# A minibinder interface on a Clostridium DUF1659 domain

The surface covered by the binder combined a largely hydrophobic helical face with neighbouring strands and loops. It belonged to a DUF1659 domain-containing protein from Clostridium, and the binder was an 85-residue miniprotein. All structures and all shifts in binding described here were computed, not measured.

Target sequence: MEITTLTKKSLVLKYEVYNPEEDKNIPTSQKFSNIKTNASDEALKNVGEKLAVLINSTGVFIKKEENYIFD

Starting binder: MKKYKERTIRIGDVEVELYYDEDFEDLDPEGAVSALYEIFPDDIKSMVIVDPGKRPVYIVFKEEDDGRKAKVYFVKSEEEAKELL

The predicted pose of the binder on its target:
């Protein structure tokens, strides 16, 4: 029995950026909202991996965020 | 005069003309565009990937021929991206 409806899907890349002024790594993220709600996990992971190359960081975590409403 | 690498790929029924700065050759722009079409809406215009202290990557999408063709650009600057939009 389905009691929720998926209304929004987002891809989130989480990583760290070195801050030379503080000499430490700062947690950072980029979020790409309003992607296709029917996008598969495989497609999201693949896109996340391709985009992570552009960031040039070794610690990129790829997350999916989903928003639901109750029926 | 701007120098772009040019490639043509097919994604489903859409012929995609890909233009990218040669500095992005090592980032597999063909693979990136193919993957982006799997998850982003057909009406996407642009996106940016930025890591402070690194080169930004601006991606501009231009739909043509009632969606049967598209031009996709990978450029280094906001100014270039604005000229394409």
């Amino acid at each position: 029995m389905e009691i929720t409806t998926l209304t929004k899907k987002s891809l989130v890349l989480k990583y760290e950026v070195y801050n030379p002024e503080e000499d430490k790594n700062i947690p950072t993220s980029q979020k790409f909202s309003n992607i296709k709600t029917n996008a598969s996990d495989e497609a999201l992971k693949n896109v996340g991996e391709k985009l992570a190359v552009l960031i040039n960081s070794t610690g990129v975590f790829i997350k999916k965020e989903e928003n639901y409403i109750f029926d | 005069m701007k120098k772009y690498k040019e490639r043509t790929i097919r994604i489903g029924d859409v012929e995609v003309e890909l233009y990218y700065d040669e500095d992005f050759e090592d980032l597999d722009p063909e693979g990136a565009v193919s993957a982006l079409y799997e998850i982003f809406p057909d009406d996407i215009k642009s996106m940016v990937i930025v890591d402070p202290g690194k080169r930004p990557v601006y991606i501009v999408f231009k739909e043509e021929d009632d969606g049967r063709k598209a031009k996709v650009y990978f450029v280094k600057s906001e100014e270039e991206a604005k000229e394409l939009l």

Each candidate was compared with its parent, the best design up to that point. Changes always refer to binder residues.

## The hydrophobic face and its rim

Once Phe40→Met and Val57→Leu were introduced, the predicted interaction remained about the same. In the loop after the binder's helix, Phe40 had rested on target Phe32 and Ile35, whereas methionine only grazed target Lys36. The strand residue Leu57 settled against target Leu54, possibly compensating. The parent was kept.

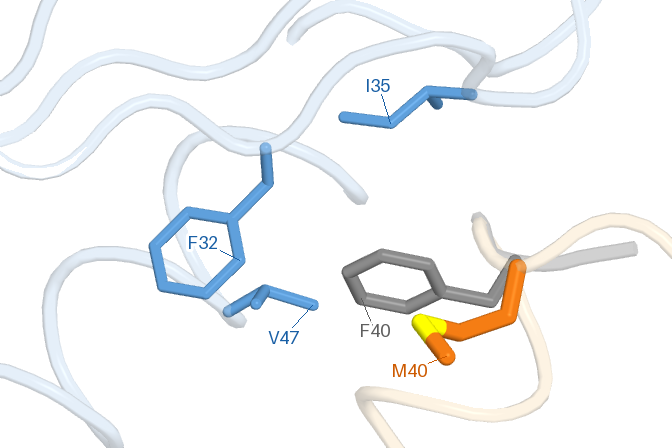
Phe40→Met beside target Phe32, Ile35 and Val47, with the old side chain gray, the new one orange and target residues blue. Each close-up shows one of several predicted models, with close polar atoms joined by dashes; only those that persist from model to model count as bonds in the text.

When Asp28→Gln and Val50→Gln were put into the binder, predicted affinity held, and the parent stayed. Loop position 28 lost its salt bridge to target Lys50, apparently at little cost. Strand position 50 still hydrogen-bonded to target Gln30 through its backbone, which requires no particular side chain.

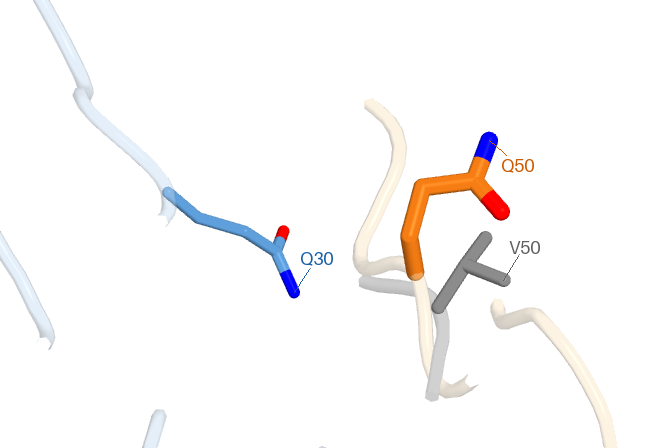
Val50→Gln beside target Gln30.

For Leu27→His, much tighter binding was computed. Leucine in this loop had lain against target Val53 and Leu54. Histidine preserved that packing, reached target Asn56 and hydrogen-bonded to the backbone of target Val53. A ring with polar nitrogens plausibly suited the end of the target helix, where hydrophobic side chains meet exposed backbone. This candidate became the parent.

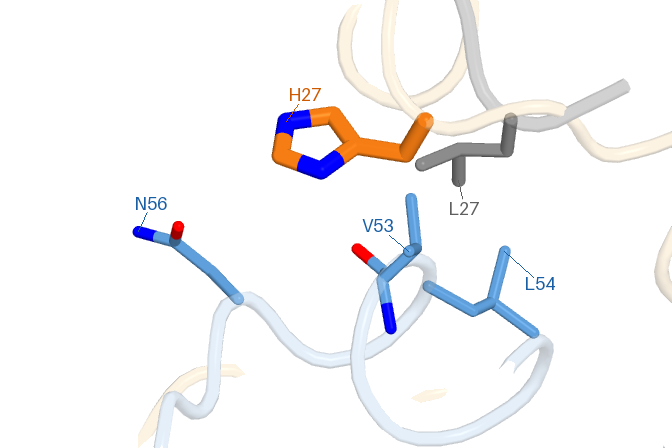
Leu27→His beside target Val53, Leu54 and Asn56.

Given Glu38→Asp, the candidate was expected to roughly equal the parent, which was retained. The shorter helix side chain merely brushed target Lys36 and Ala43, so glutamate's packing on the latter seemed to contribute little.

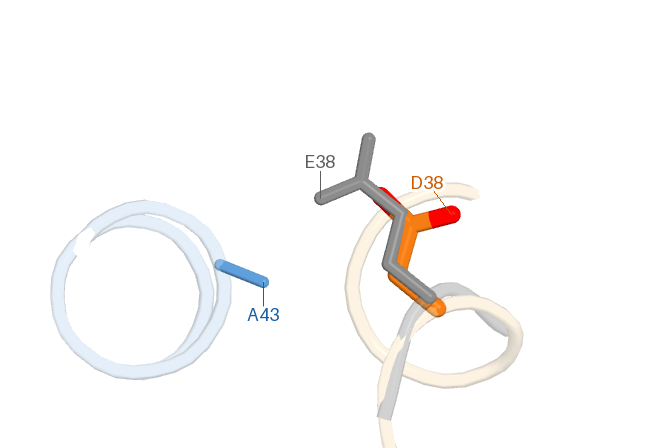
Glu38→Asp beside target Ala43.

## The binder helix and surrounding loops

Together, Ala32→Met and Tyr37→Pro destabilized the modelled complex and were dropped. Methionine extended position 32's contact from target Leu54 to target Lys50 and Leu51, and Pro37 kept the backbone hydrogen bond to target Lys36. However, binder Ala35 left target Val47, and binder His27 left target Asn56. Either added bulk or proline's rigidity may have displaced the helix.

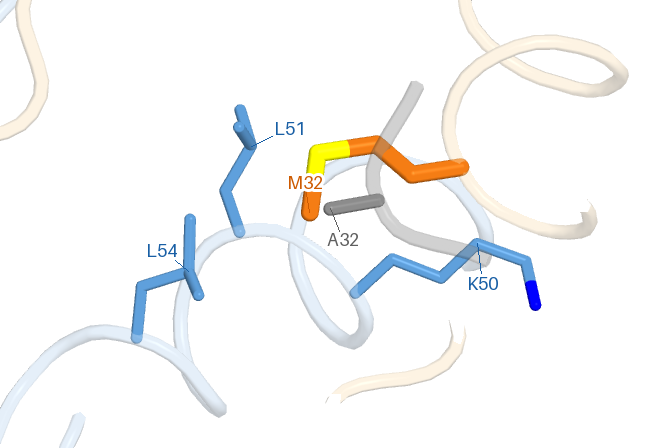
Ala32→Met beside target Lys50, Leu51 and Leu54.

The candidate carrying His27→Ile and Lys54→Asp was predicted to bind far more weakly than the parent. Isoleucine, whose side chain cannot hydrogen-bond, retained only the contact with target Leu54. Strand position 54 exchanged a glancing contact with target Val17 for a hydrogen bond to target Asn56. Losing histidine was a plausible cause, though not an isolated one, and neither change was kept.

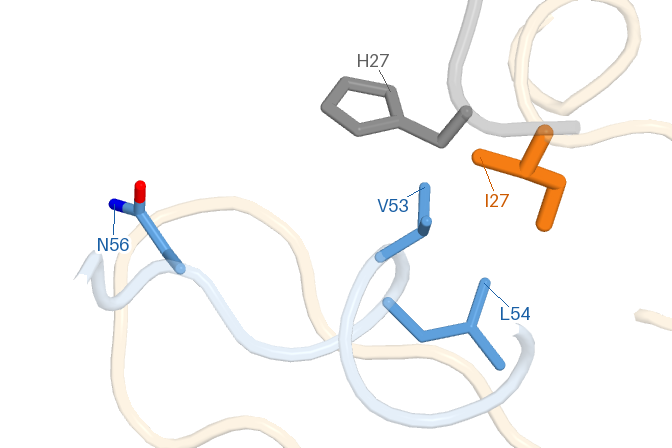
His27→Ile beside target Val53, Leu54 and Asn56.

With Ala35→Thr and Pro41→Trp in place, the predicted interaction weakened sharply. No reliable bound arrangement emerged, and both were discarded. Ala35 had sat against target Asn46, Val47 and Lys50, perhaps leaving no room for a branched side chain. Tryptophan also added considerable bulk where the loop proline had skimmed target Asn34, Ile35 and Lys36.

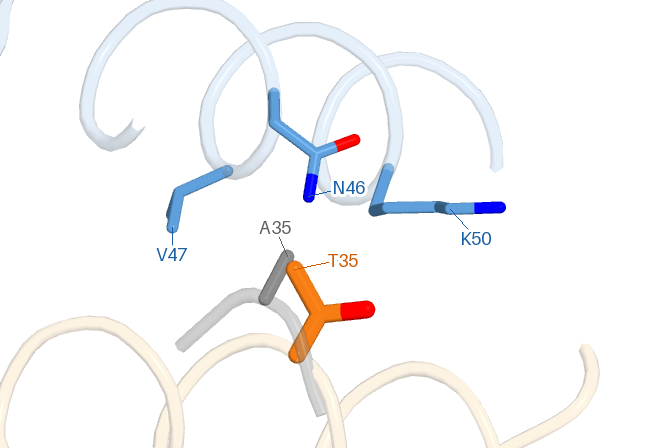
Ala35→Thr beside target Asn46, Val47 and Lys50.

When Ile39→Ala and Lys54→Asn were made, predicted affinity rose. Alanine surrendered isoleucine's packing on target Ile35, Ala39, Ala43, Leu44 and Val47 but preserved the backbone hydrogen bond with target Lys36. Asn54 lay against target Val17, binder Met47 reached target Leu51, and binder His27 now bonded to the backbone of target Leu54. The smaller side chains may have let the binder reseat itself, and both were carried forward.

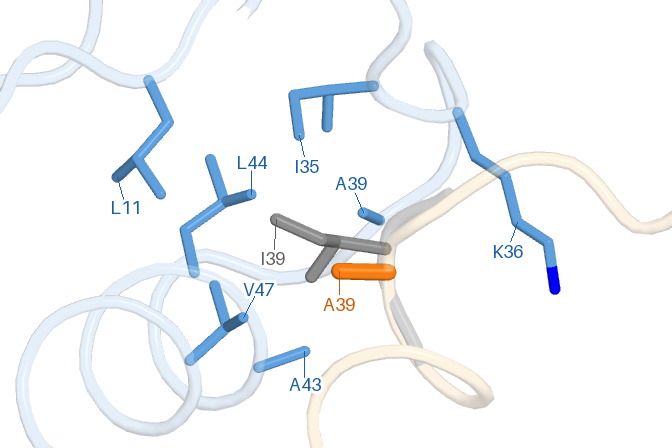
Ile39→Ala among target Leu11, Ile35, Lys36, Ala39, Ala43, Leu44 and Val47.

Much weaker binding was computed for Asp28→Gln with Asn54→Val, and the parent stood. The changes removed the charge paired with target Lys50 and the amide beside target Val17, and the complex could not be modelled with confidence. The earlier tolerance of Gln28 cast suspicion on valine, although the salt bridge might have mattered more in this parent.

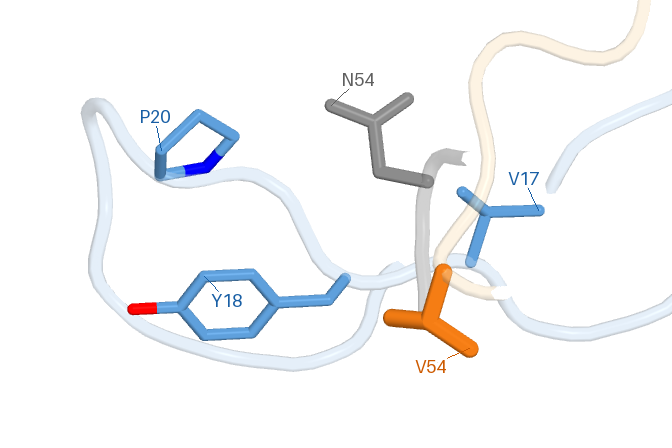
Asn54→Val, overlaid on the parent's pose, beside target Val17, Tyr18 and Pro20.

Given Phe24→Leu and Asp28→Gln, the candidate was expected to fall far short of the parent and was set aside. Its placement on the target was uncertain. Phe24 had only grazed target Leu54, so its ring may instead have supported the binder's own loop. The lost charge at position 28 remained an alternative explanation.

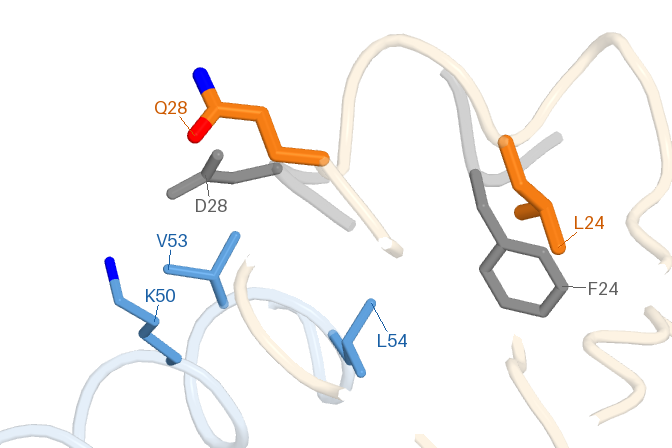
Asp28→Gln and Phe24→Leu beside target Lys50, Val53 and Leu54.

## The strand edge and adjoining contacts

The pair Glu38→Asp and Val50→Ile made the modelled complex less stable and was not retained. Asp38 again loosened from target Ala43. Ile50 kept the backbone bonds to target Tyr15 and Gln30 but no longer packed on the latter. Binder Asp42 also lost a salt bridge to target Lys36, and binder His27 its hydrogen bond. Since both positions had tolerated changes before, the cause was unclear.

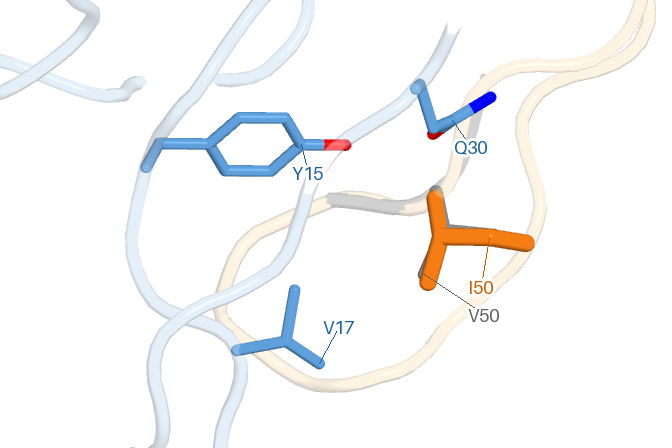
Val50→Ile beside target Tyr15, Val17 and Gln30.

For the Phe40→Leu and Ile49→Asn candidate, predicted binding was far below the parent's, with no dependable docking, and the parent remained. Phe40 had covered target Phe32, Ile35 and Val47, while the strand residue Ile49 met target Phe32 and Ile55. Methionine had been tolerated at 40, so a polar amide at the hydrophobic position 49 seemed the likelier liability.

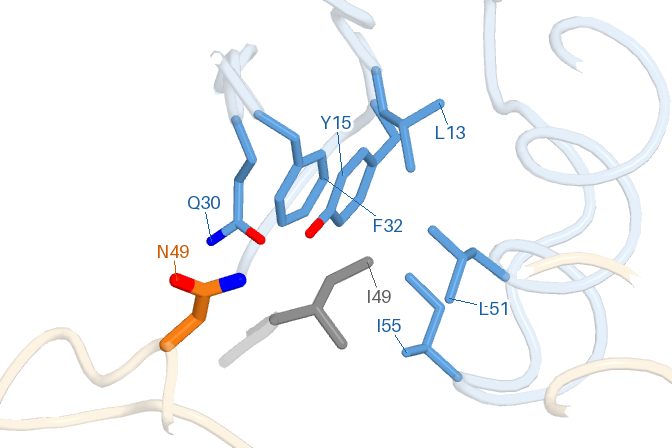
Ile49→Asn, overlaid on the parent's pose, among target Leu13, Tyr15, Gln30, Phe32, Leu51 and Ile55.

Once Ala35→Leu and Pro52→Phe were introduced, the predicted interaction weakened greatly, leaving no credible complex, and both were dropped. Ala35 had faced the target helix closely. Pro52, in a loop, had nestled against target Ile55 and Ser57 while making a backbone bond with target Tyr18. Either larger side chain could have caused crowding.

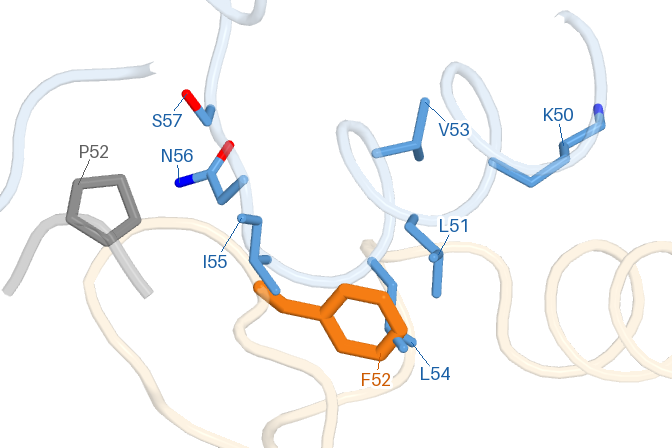
Pro52→Phe, overlaid on the parent's pose, beside target Lys50, Leu51, Val53, Leu54, Ile55, Asn56 and Ser57.

When His27→Ile was combined with Asn54→Asp, predicted affinity fell steeply, and the parent was kept. Isoleucine touched target Val53 and Leu54 without histidine's hydrogen bond. Aspartate lost contact with target Val17, perhaps because its charge favored solvent, and binder Val50 lost its bond to target Tyr15. Having been tried only together, Ile27 and Asp54 could not be judged separately.

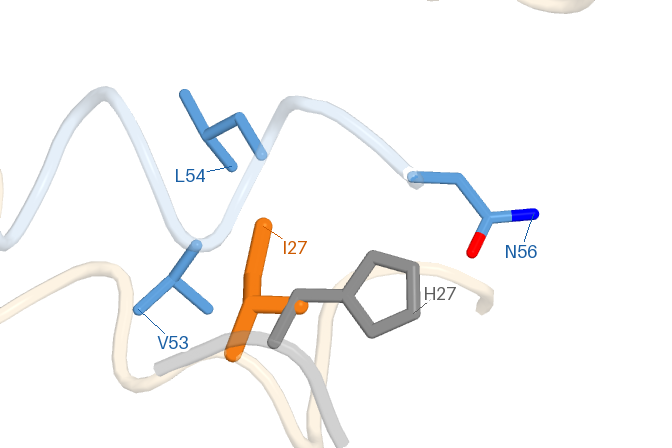
His27→Ile beside target Val53, Leu54 and Asn56.

For Ile49→Gln with Pro52→Asp, far weaker binding was computed, and neither was adopted. Gln49 made a backbone bond to target Gln30 but abandoned target Phe32 and Ile55. Asp52 bonded to the backbone of target Asn56 instead of target Tyr18, and binder Met47 left target Phe32 and Leu51. The new polar contacts apparently could not replace hydrophobic burial.

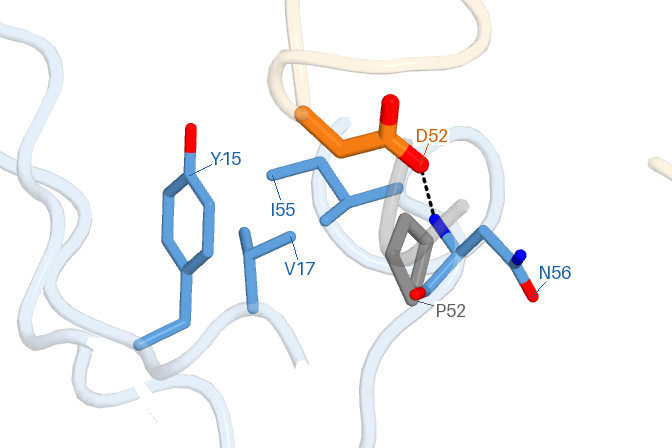
Pro52→Asp beside target Tyr15, Val17, Ile55 and Asn56, with the parent overlaid on the new pose.

Given Pro41→Glu and Pro52→Ala, the candidate was expected to surpass the parent, which it replaced. Pro41 had simply rested on target Asn34. Glu41 formed a backbone hydrogen bond with that residue and also packed on target Ile35 and Lys36. Ala52 kept the bond with target Tyr18 and added a backbone bond with target Ile55. Replacing proline frees a backbone NH, which may have helped at either site, even though binder His27 lost its hydrogen bond.

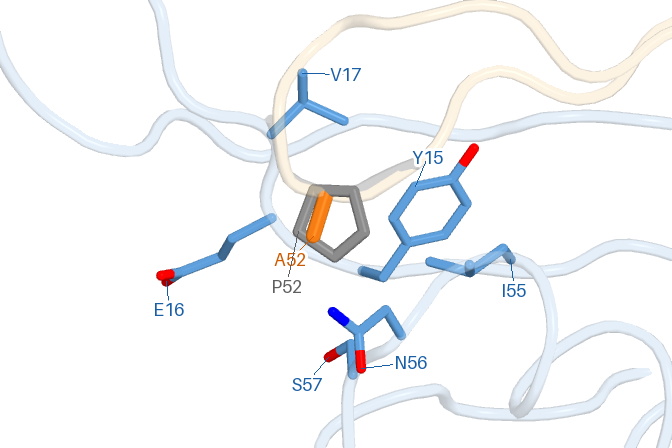
Pro52→Ala beside target Tyr15, Glu16, Val17, Ile55, Asn56 and Ser57.

Glu38→Gln with Ala39→Tyr strongly destabilized the modelled complex, and both were discarded. Each position kept its backbone bond to target Lys36. Gln38 left target Ala43, while Tyr39 touched target Ala43 and Val47 just as alanine had. Binder Ala35 lost target Asn46 and binder Tyr37 lost its bond to target Lys36, suggesting that the large ring displaced the helix.

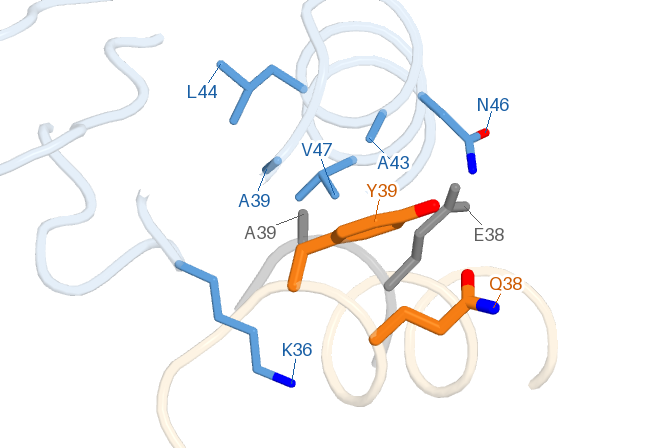
Ala39→Tyr and Glu38→Gln beside target Lys36, Ala39, Ala43, Leu44, Asn46 and Val47.

## What the predictions favored

The best design carried Leu27→His, Ile39→Ala, Pro41→Glu, Pro52→Ala and Lys54→Asn. Its interface was confidently modelled, and its predicted binding far exceeded that of the starting design.

Final binder: MKKYKERTIRIGDVEVELYYDEDFEDHDPEGAVSALYEAFEDDIKSMVIVDAGNRPVYIVFKEEDDGRKAKVYFVKSEEEAKELL

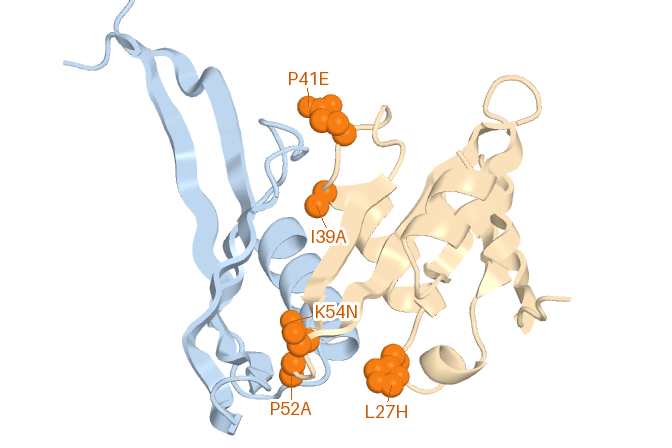
The final complex, with the target pale blue, the binder pale orange and side chains that differ from the start as orange spheres.

The predictions favored hydrophobic residues at binder positions 40, 47 and 49, covering target Phe32, Ile35, Leu51 and Ile55. They favored alanine at binder positions 35 and 39 against the target helix, and histidine at 27 beside target Val53 and Leu54. Histidine was the only individually demonstrated gain, although its hydrogen bond did not persist in the final model.

Around this core, the models favored backbone hydrogen bonds from binder positions 37–39 and 41 to target Lys36 and Asn34, and from 48, 50 and 52 to target Gln30, Tyr15, Tyr18 and Ile55. Glu41, a small Ala52 and a neutral, polar Asn54 suited these edges, and Asp28 was best kept opposite target Lys50. On the evidence of paired changes, the choices to avoid were added bulk at binder position 35, aromatic rings at 39, 41 or 52, polar side chains at 49, and Ile27 combined with Asp54.